Mutating a minibinder against a MarR family regulator

The target is a MarR family transcriptional regulator from Chloroflexota, possibly one domain of it: MTITPARTQRKPDRAQRKSGIRGTTSFLFVQVARRHRKRAGELLGELGLHLGQEMILEALWTRGALSQSELAEHAGVRRATMTVALRPLEKAGLIERTCDPDDLRIMRVVATEKSLTLRPKVYAAWGKLNQEMISGLDPDERRTFERVLRKVRNSLRDHTT

The starting design is a 63-residue minibinder: SLKEDLKDALEQAAKGNEMALFLAMYFYDKLKEDGGDDDDDDDDIRINFVYAFLSFILSSSSQ

Here is the predicted structure of the unmutated complex.
Amino acid sequence: MTITPARTQRKPDRAQRKSGIRGTTSFLFVQVARRHRKRAGELLGELGLHLGQEMILEALWTRGALSQSELAEHAGVRRATMTVALRPLEKAGLIERTCDPDDLRIMRVVATEKSLTLRPKVYAAWGKLNQEMISGLDPDERRTFERVLRKVRNSLRDHTT
Amino acid sequence: SLKEDLKDALEQAAKGNEMALFLAMYFYDKLKEDGGDDDDDDDDIRINFVYAFLSFILSSSSQ
């Protein structure tokens, strides 16, 4: 066995373990995104939320009352799909749905007072997720990470047809 | 069904819709939480979710 200090003490050759698609930086990005999603779900779960529900609530917190059709349009989904997503929020008392008094075909959706007590905790959960994500990075790495992430996002957007 | 709702959200997420991506995450978790039917459907949904997520990362304005 040919031994050099750096090679012997390193994990097995990453090129040999991860070749083809799995050896690409693009695939590493998928793995990071998967971990990020899992951790986000755990932190929101401590608040009694499933990941994704906070996006509906934030839309209502920042934009005020919205129709159910406006929420569905924003997500590009069918109205029935949005109805399914809204039902557990209504059951938990985090939103209210009422018919619009001027047009009974319009269902208005508003965030409740109960959801407003949750708002700072949701932001804190995302803040904690962010701190955990960057915890292994020194200050220079943190600054570079955000900068290069923005470049990668822009590159992918620019090459989309 | 939750499967149809997940499929709806995944299709929109693949087109770059951010709220749809998060709705897909929600429907995926609910489908797993409810136990769904047998294991066959869970594998297909997981594969479709990964595919939609990769499409979202690689494309943000194809539509």
């Amino acid at each position: 066995m040919t031994i050099t200090p750096a090679r012997t003490q390193r994990k097995p050759d990453r090129a040999q373990r991860k070749s083809g698609i799995r050896g690409t930086t693009s695939f590493l990005f998928v793995q990071v995104a998967r971990r990020h999603r899992k951790r986000a779900g755990e932190l929101l779960g401590e608040l009694g939320l499933h990941l994704g529900q906070e996006m509906i609530l934030e839309a209502l917190w920042t934009r005020g009352a919205l129709s159910q059709s406006e929420l569905a349009e924003h997500a590009g989904v069918r109205r029935a799909t949005m109805t399914v997503a809204l039902r557990p929020l209504e059951k938990a008392g985090l939103i209210e749905r009422t018919c619009d008094p001027d047009d009974l075909r319009i269902m208005r959706v508003v965030a409740t007072e109960k959801s407003l007590t949750l708002r700072p905790k949701v932001y804190a959960a995302w803040g904690k997720l962010n701190q955990e994500m960057i915890s292994g990075l020194d200050p220079d790495e943190r600054r570079t990470f955000e900068r290069v992430l923005r470049k990668v996002r822009n590159s992918l957007r620019d090459h989309t047809t | 069904s939750l499967k149809e709702d997940l499929k709806d959200a995944l299709e929109q997420a693949a087109k770059g819709n951010e709220m749809a991506l998060f709705l897909a995450m929600y429907f995926y978790d609910k489908l797993k939480e409810d136990g769904g039917d047998d294991d066959d459907d869970d594998d297909d949904i997981r594969i479709n979710f990964v595919y939609a997520f990769l499409s979202f990362i690689l494309s943000s304005s194809s539509q």

The site is mostly helical. The binder's first helix lies by target residues G76 to V84, its second runs past H50 to I56, and its third meets F29 to R37. All structures and binding effects here are computer predictions, with nothing measured. Each trial mutates the parent, meaning the best design so far. Mutations are always in the binder.

Q: Trial 1 combines M19→F and I57→E. M19, in helix 2, packs against target H74 and A75, and loop residue I57 against F29. What happens?

A: The ranking is about level, so the parent stays. F19 additionally reaches M55 and I56, but E57 finds no steady partner, and binder F53 leaves A33 as the pose shifts. Gains and losses may cancel.

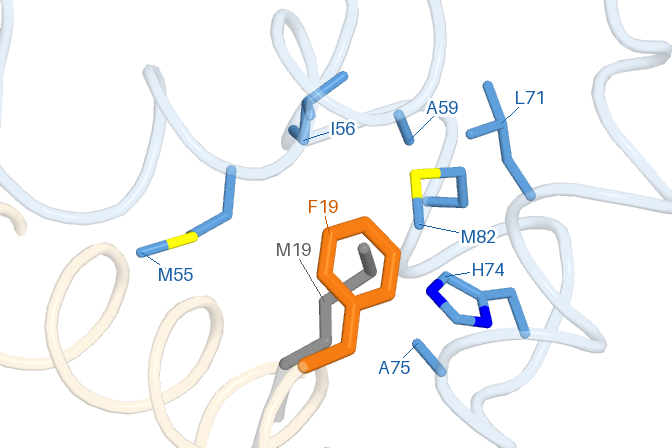
M19→F near target M55, I56, H74 and A75, with the old side chain gray, the new one orange and target residues blue. Throughout, dashed lines are the polar contacts of just the one model drawn; some don't hold up in repeat predictions, and the text doesn't count them.

Q: Trial 2 makes Y26→E in helix 2, where the tyrosine rests on target H50 and Q53. How does it rank?

A: Far worse, with no reliable pose. A short, charged side chain probably cannot replace the ring's broad packing surface.

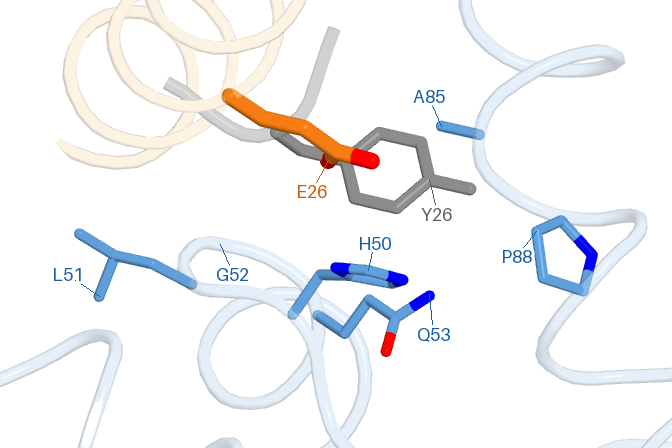
Y26→E beside target H50 and Q53.

Q: Trial 3 pairs F27→V with S61→N. F27, in helix 2, packs on target T81, V84 and A85, while S61, in the tail, grazes R157 and T160. What follows?

A: Predicted binding is greatly diminished, and the placement is uncertain. Valine may be too small to span the phenylalanine's patch, though S61→N could also be responsible.

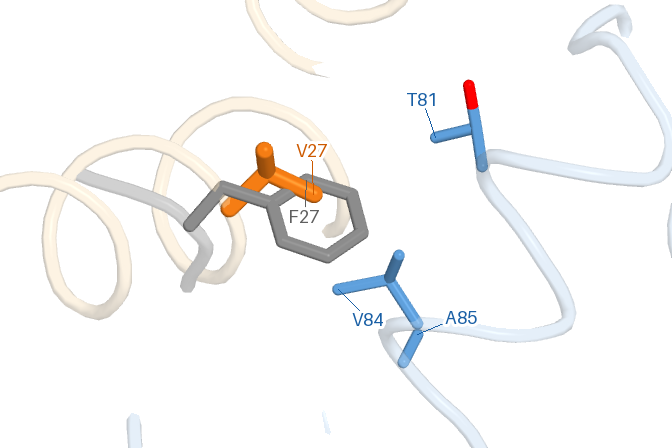
F27→V by target T81, V84 and A85.

Q: Trial 4 tries N17→A and M25→Y. Loop residue N17 hydrogen-bonds to the backbone of target H74 and A75; M25, in helix 2, lies against R37 and L51. What is the result?

A: The variant ranks far worse and has no dependable pose. Alanine's side chain cannot hydrogen-bond, and tyrosine may crowd a space that suits flexible methionine. Either could matter.

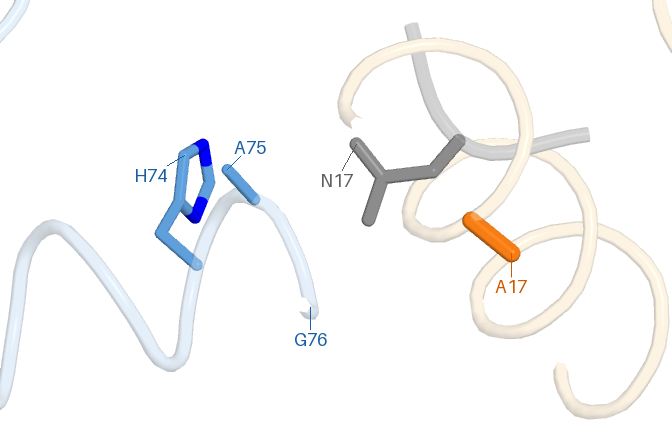
N17→A, overlaid on the parent's pose, near target H74, A75 and G76.

Q: Trial 5 makes Y26→L, replacing the ring that lies on target H50 and Q53. How does leucine fare?

A: It ranks worse. L26 keeps those partners and adds A85, while binder S60 meets R157. Hydrophobic bulk seems to preserve the pose better than glutamate does, without matching a flat aromatic ring.

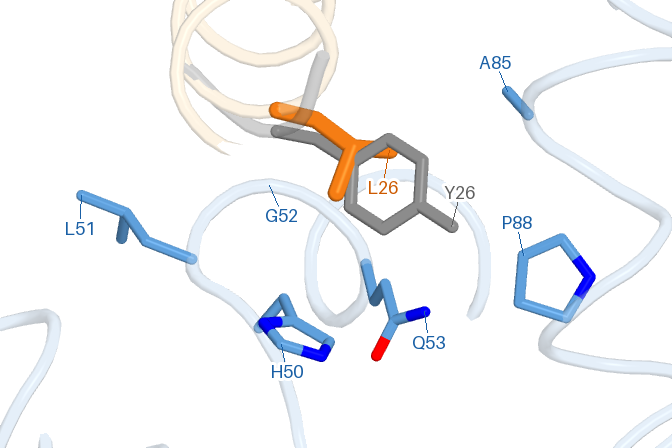
Y26→L among target H50, Q53 and A85.

Q: Trial 6 tests M19→F alone, at the contact with target H74 and A75. What is the effect?

A: Predicted binding is essentially unchanged, and the parent stays. F19 extends to M55, I56 and M82, while binder L54 loses V30. This pocket apparently accepts either hydrophobic side chain.

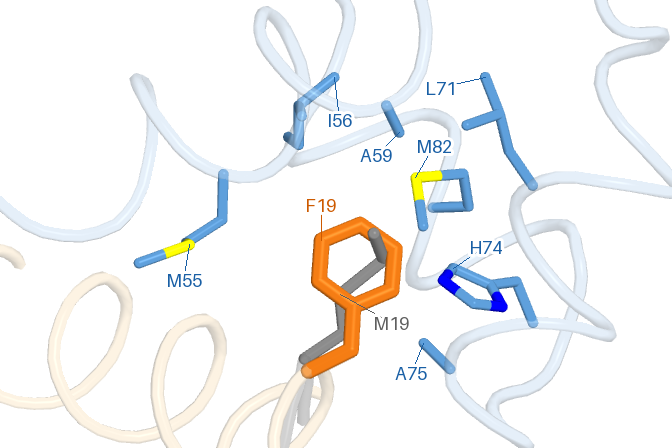
M19→F among target M55, I56, H74, A75 and M82.

Q: Trial 7 joins A20→E to S61→N. A20, in helix 2, only brushes target A75, as S61 does R157 and T160. How does the pair do?

A: It ranks far worse, without a trustworthy pose. Such light contacts explain little. Glutamate may fit poorly at position 20, but S61→N also appears in trial 3 and remains a suspect.

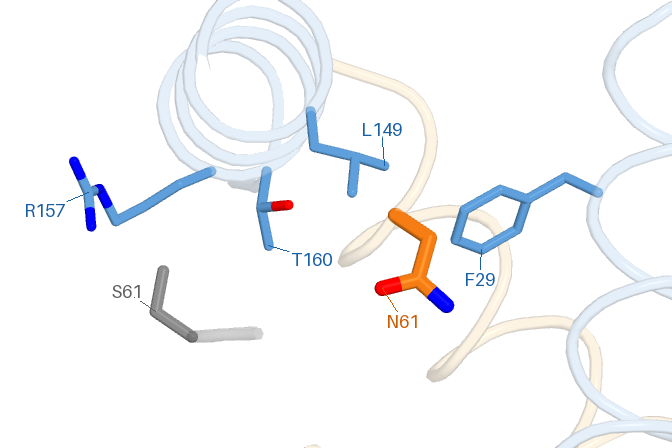
S61→N, overlaid on the parent's pose, near target R157 and T160.

Q: Trial 8 makes Y26→Q and S62→T. Y26 packs on target H50 and Q53, and tail residue S62 skims T160. What happens?

A: The pair is predicted to diminish binding sharply, and no clear pose emerges. S62→T is not tested separately, but the result fits a need for a large, mostly nonpolar surface at position 26.

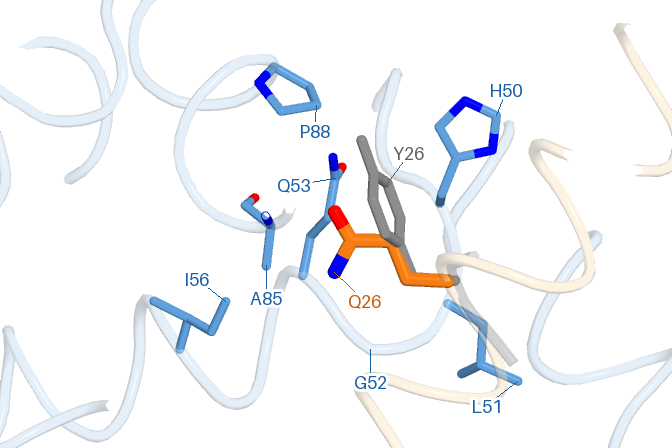
Y26→Q beside target H50 and Q53.

Q: Trial 9 makes E4→Q in helix 1, at a glancing contact with target R78. Does the ranking move?

A: Yes, it ranks worse. Q4 still grazes R78, but binder D8 loses its packing on V77 and R78 and its hydrogen bond to the R78 backbone. The negative charge may help hold this helix near the arginine.

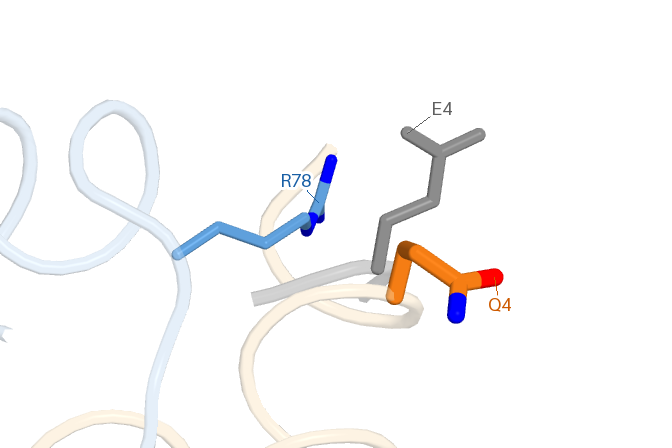
E4→Q next to target R78.

Q: Trial 10 makes S62→Y, where the serine skims target T160. What is the result?

A: It is predicted to boost binding and becomes the parent. Y62 has no steady contact itself, but the pose shifts. Binder I45 meets target F27, and N48 packs on R34 and hydrogen-bonds to R37, while F49, F53 and L54 lose R37, A33 and V30, respectively. The benefit may come from reseating helix 3.

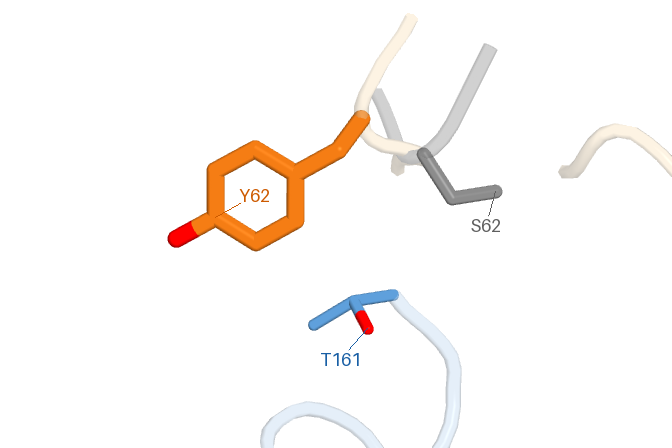
S62→Y near target T161, with the old binder overlaid on the new pose.

Q: Trial 11 combines Q12→A and S59→L. Q12, in helix 1, packs on target G76, and tail residue S59 grazes R153. How does it rank?

A: Better, and both mutations carry forward. A12 still touches G76, while L59 has no steady partner. Binder M19 gains M55 and I56, and binder F27 gains A85, though I57 loses R153. The smaller alanine might let the helices settle closer, but neither mutation is isolated.

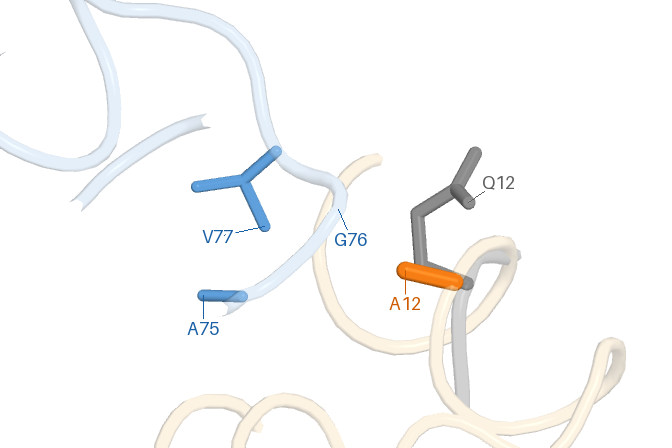
Q12→A by target A75, G76 and V77.

Q: Trial 12 tries F22→Y and S55→Y. F22, in helix 2, sits on target L51, M55 and W126; loop residue S55 has no steady contact. What follows?

A: The variant ranks worse. Y22 keeps the same partners and Y55 finds none, while binder M19 loses I56 and Y51 loses H36. A hydroxyl may suit the greasy pocket poorly, though Y55 could contribute.

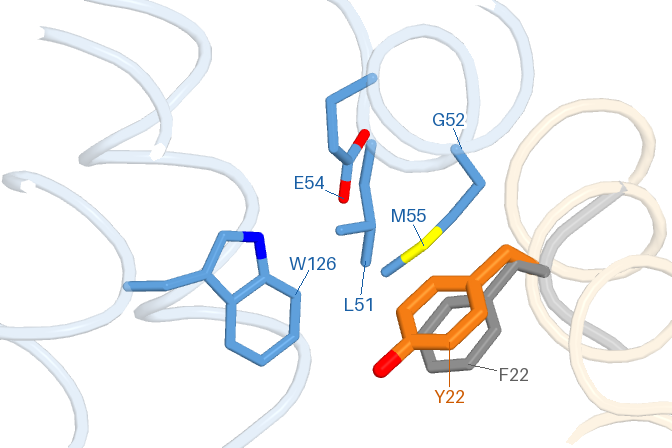
F22→Y against target L51, M55 and W126.

Q: Trial 13 makes N17→D and F56→V. N17 hydrogen-bonds to the backbone of target H74 and A75, and loop residue F56 packs on F29. What is the effect?

A: Predicted binding is diminished. V56 keeps F29 and adds L149 and R153, and binder L23 gains V77, but D17 merely packs on A75. Aspartate lacks asparagine's hydrogen-bond donor, which may explain the decline.

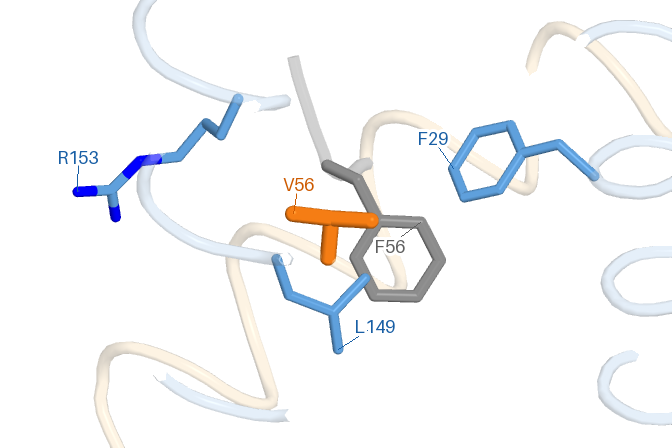
F56→V near target F29, L149 and R153.

Q: Trial 14 changes helix 2 with F27→Q and Y28→F. F27 covers target T81, V84 and A85, while Y28 brushes R37. How does it fare?

A: It ranks far worse, and its pose is unreliable. As in trial 3, losing the ring at position 27 is a plausible cause, though again a second mutation clouds the reading.

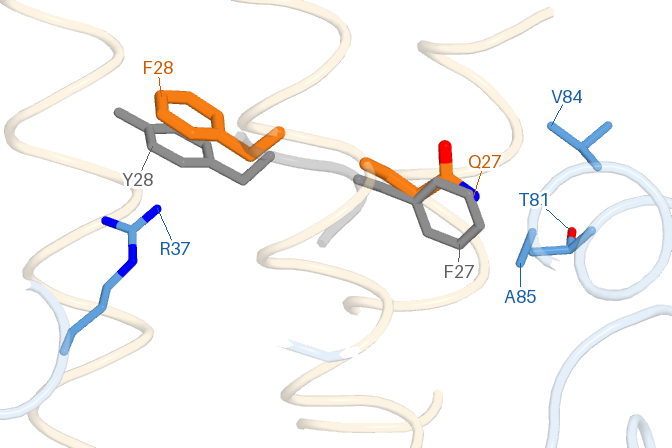
F27→Q and Y28→F with target R37, T81, V84 and A85.

Q: Trial 15 pairs A14→E with F56→D. A14, in helix 1, has no steady target contact, and F56 packs on target F29. What happens?

A: The pair ranks better and forms the new parent. E14 has no steady partner, but D56 makes salt bridges to R153 and R157. Binder F22 gains G52 and E54, and L23 gains V77, while D29 loses its salt bridge to R37 and F49 leaves V30. Charge pairing is the likely benefit, although A14→E may contribute.

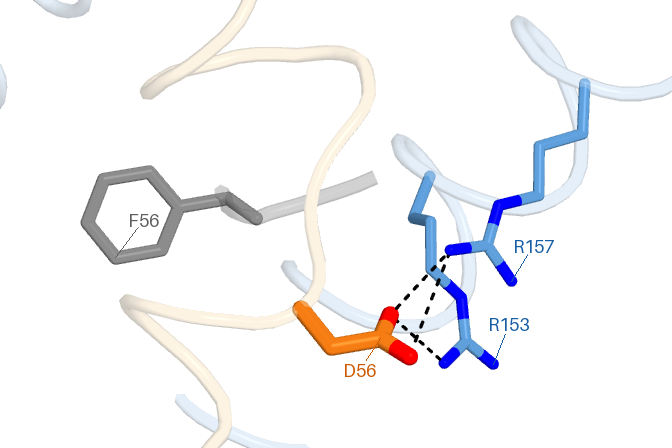
F56→D by target R153 and R157, with the old binder overlaid on the new pose.

Q: Trial 16 makes I47→V in helix 3, where isoleucine packs on target R37. What is the result?

A: A large drop in predicted binding follows. V47 hardly reaches R37, binder F53 loses S26 and V30, and F22 loses E54, though D29 regains its salt bridge to R37. Isoleucine's extra carbon may help seat helix 3.

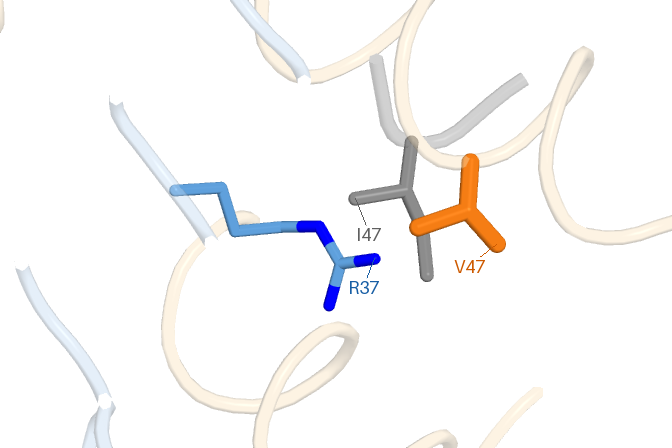
I47→V beside target R37.

Q: Trial 17 makes N48→D. This helix 3 asparagine packs on target R34 and hydrogen-bonds to R37. How does aspartate rank?

A: Far worse. D48 has no steady contact, binder D44 and I47 lose R37, and F22 loses E54, while D29 pairs with R37. Despite the nearby arginines, added charge seems to disturb the local arrangement.

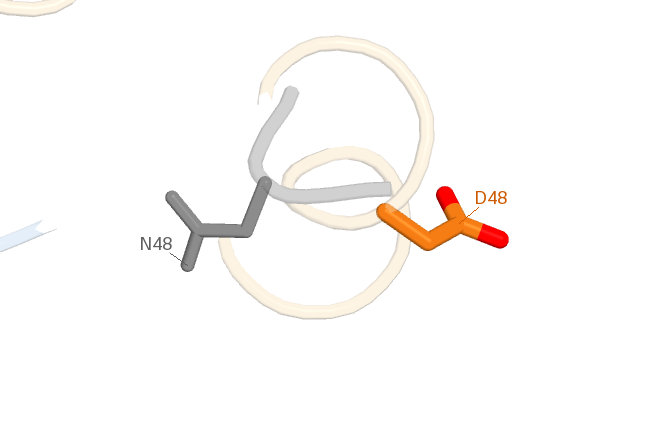
N48→D, with the old binder overlaid on the new pose and no target residue close enough to draw.

Q: Trial 18 combines Y28→F with N48→D. Y28 brushes target R37, and N48 contacts R34 and R37. What follows?

A: This ranks worse than the parent, though less severely than N48→D alone. F28 has no steady contact, and D48 forms a salt bridge to R34. That bridge apparently cannot make up for the asparagine's hydrogen bond to R37.

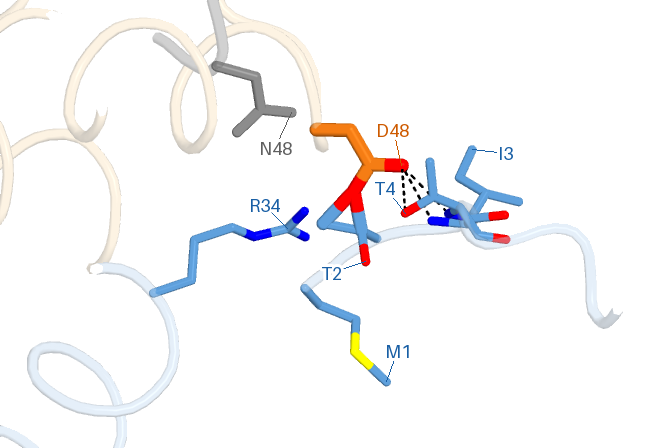
N48→D near target R34 and M1 to T4, with the old binder overlaid on the new pose.

Q: Trial 19 makes F53→W and D56→W. F53, in helix 3, packs on target S26, F29, V30 and L156, and D56 pairs with R153 and R157. What is the effect?

A: The pair is predicted to diminish binding greatly. W53 touches only L156 and R157, and W56 trades the salt bridges for packing on L149. Binder D5 also loses V84, F22 loses E54 and A52 loses V30. Excess bulk and lost charge may both matter.

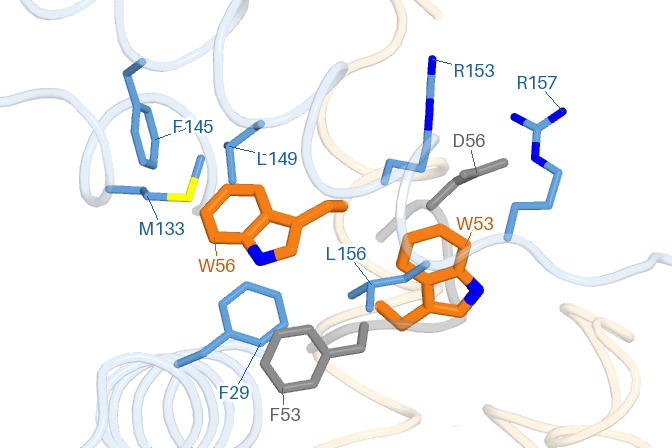
F53→W and D56→W near target F29, L149, R153, L156 and R157.

The best design comes from trial 15 and carries Q12→A, A14→E, F56→D, S59→L and S62→Y. It ranks far better than the start, with a confidently predicted interface.

Its sequence is: SLKEDLKDALEAAEKGNEMALFLAMYFYDKLKEDGGDDDDDDDDIRINFVYAFLSDILLSSYQ

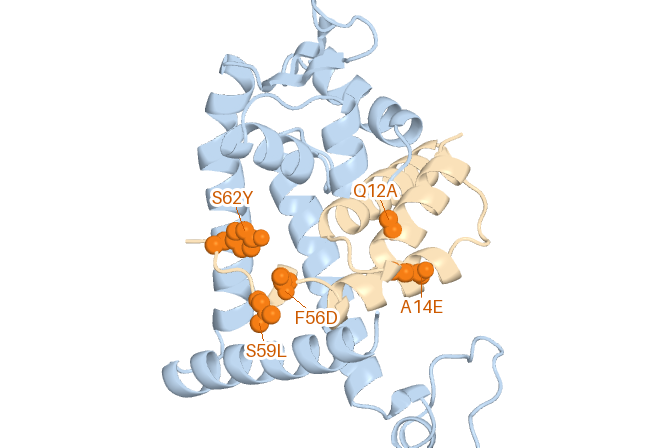
The final complex, with the target pale blue, the binder pale orange and side chains that differ from the start as orange spheres.

The predictions favor a hydrophobic face on helix 2: methionine or phenylalanine at 19, F22 against target L51, M55 and W126, Y26 against H50 and Q53, and F27 against T81, V84 and A85. On helix 3 they favor I47 and neutral N48 at target R37, with F53 on the patch around F29 and V30. In the final pose, the tail adds L59 near target L149 and Y62 on W126 and G127.

Around this packing, they favor acidic E4 and D8 near target R78, D56 at R153 and R157, and the N17 amide at the H74 backbone. They disfavor replacing Y26 with leucine or glutamate, shortening I47, neutralizing E4 and making position 48 acidic. On evidence from paired mutations only, they also caution against losing N17 or F27, adding a hydroxyl at 22, asparagine at 61, and tryptophans at 53 and 56.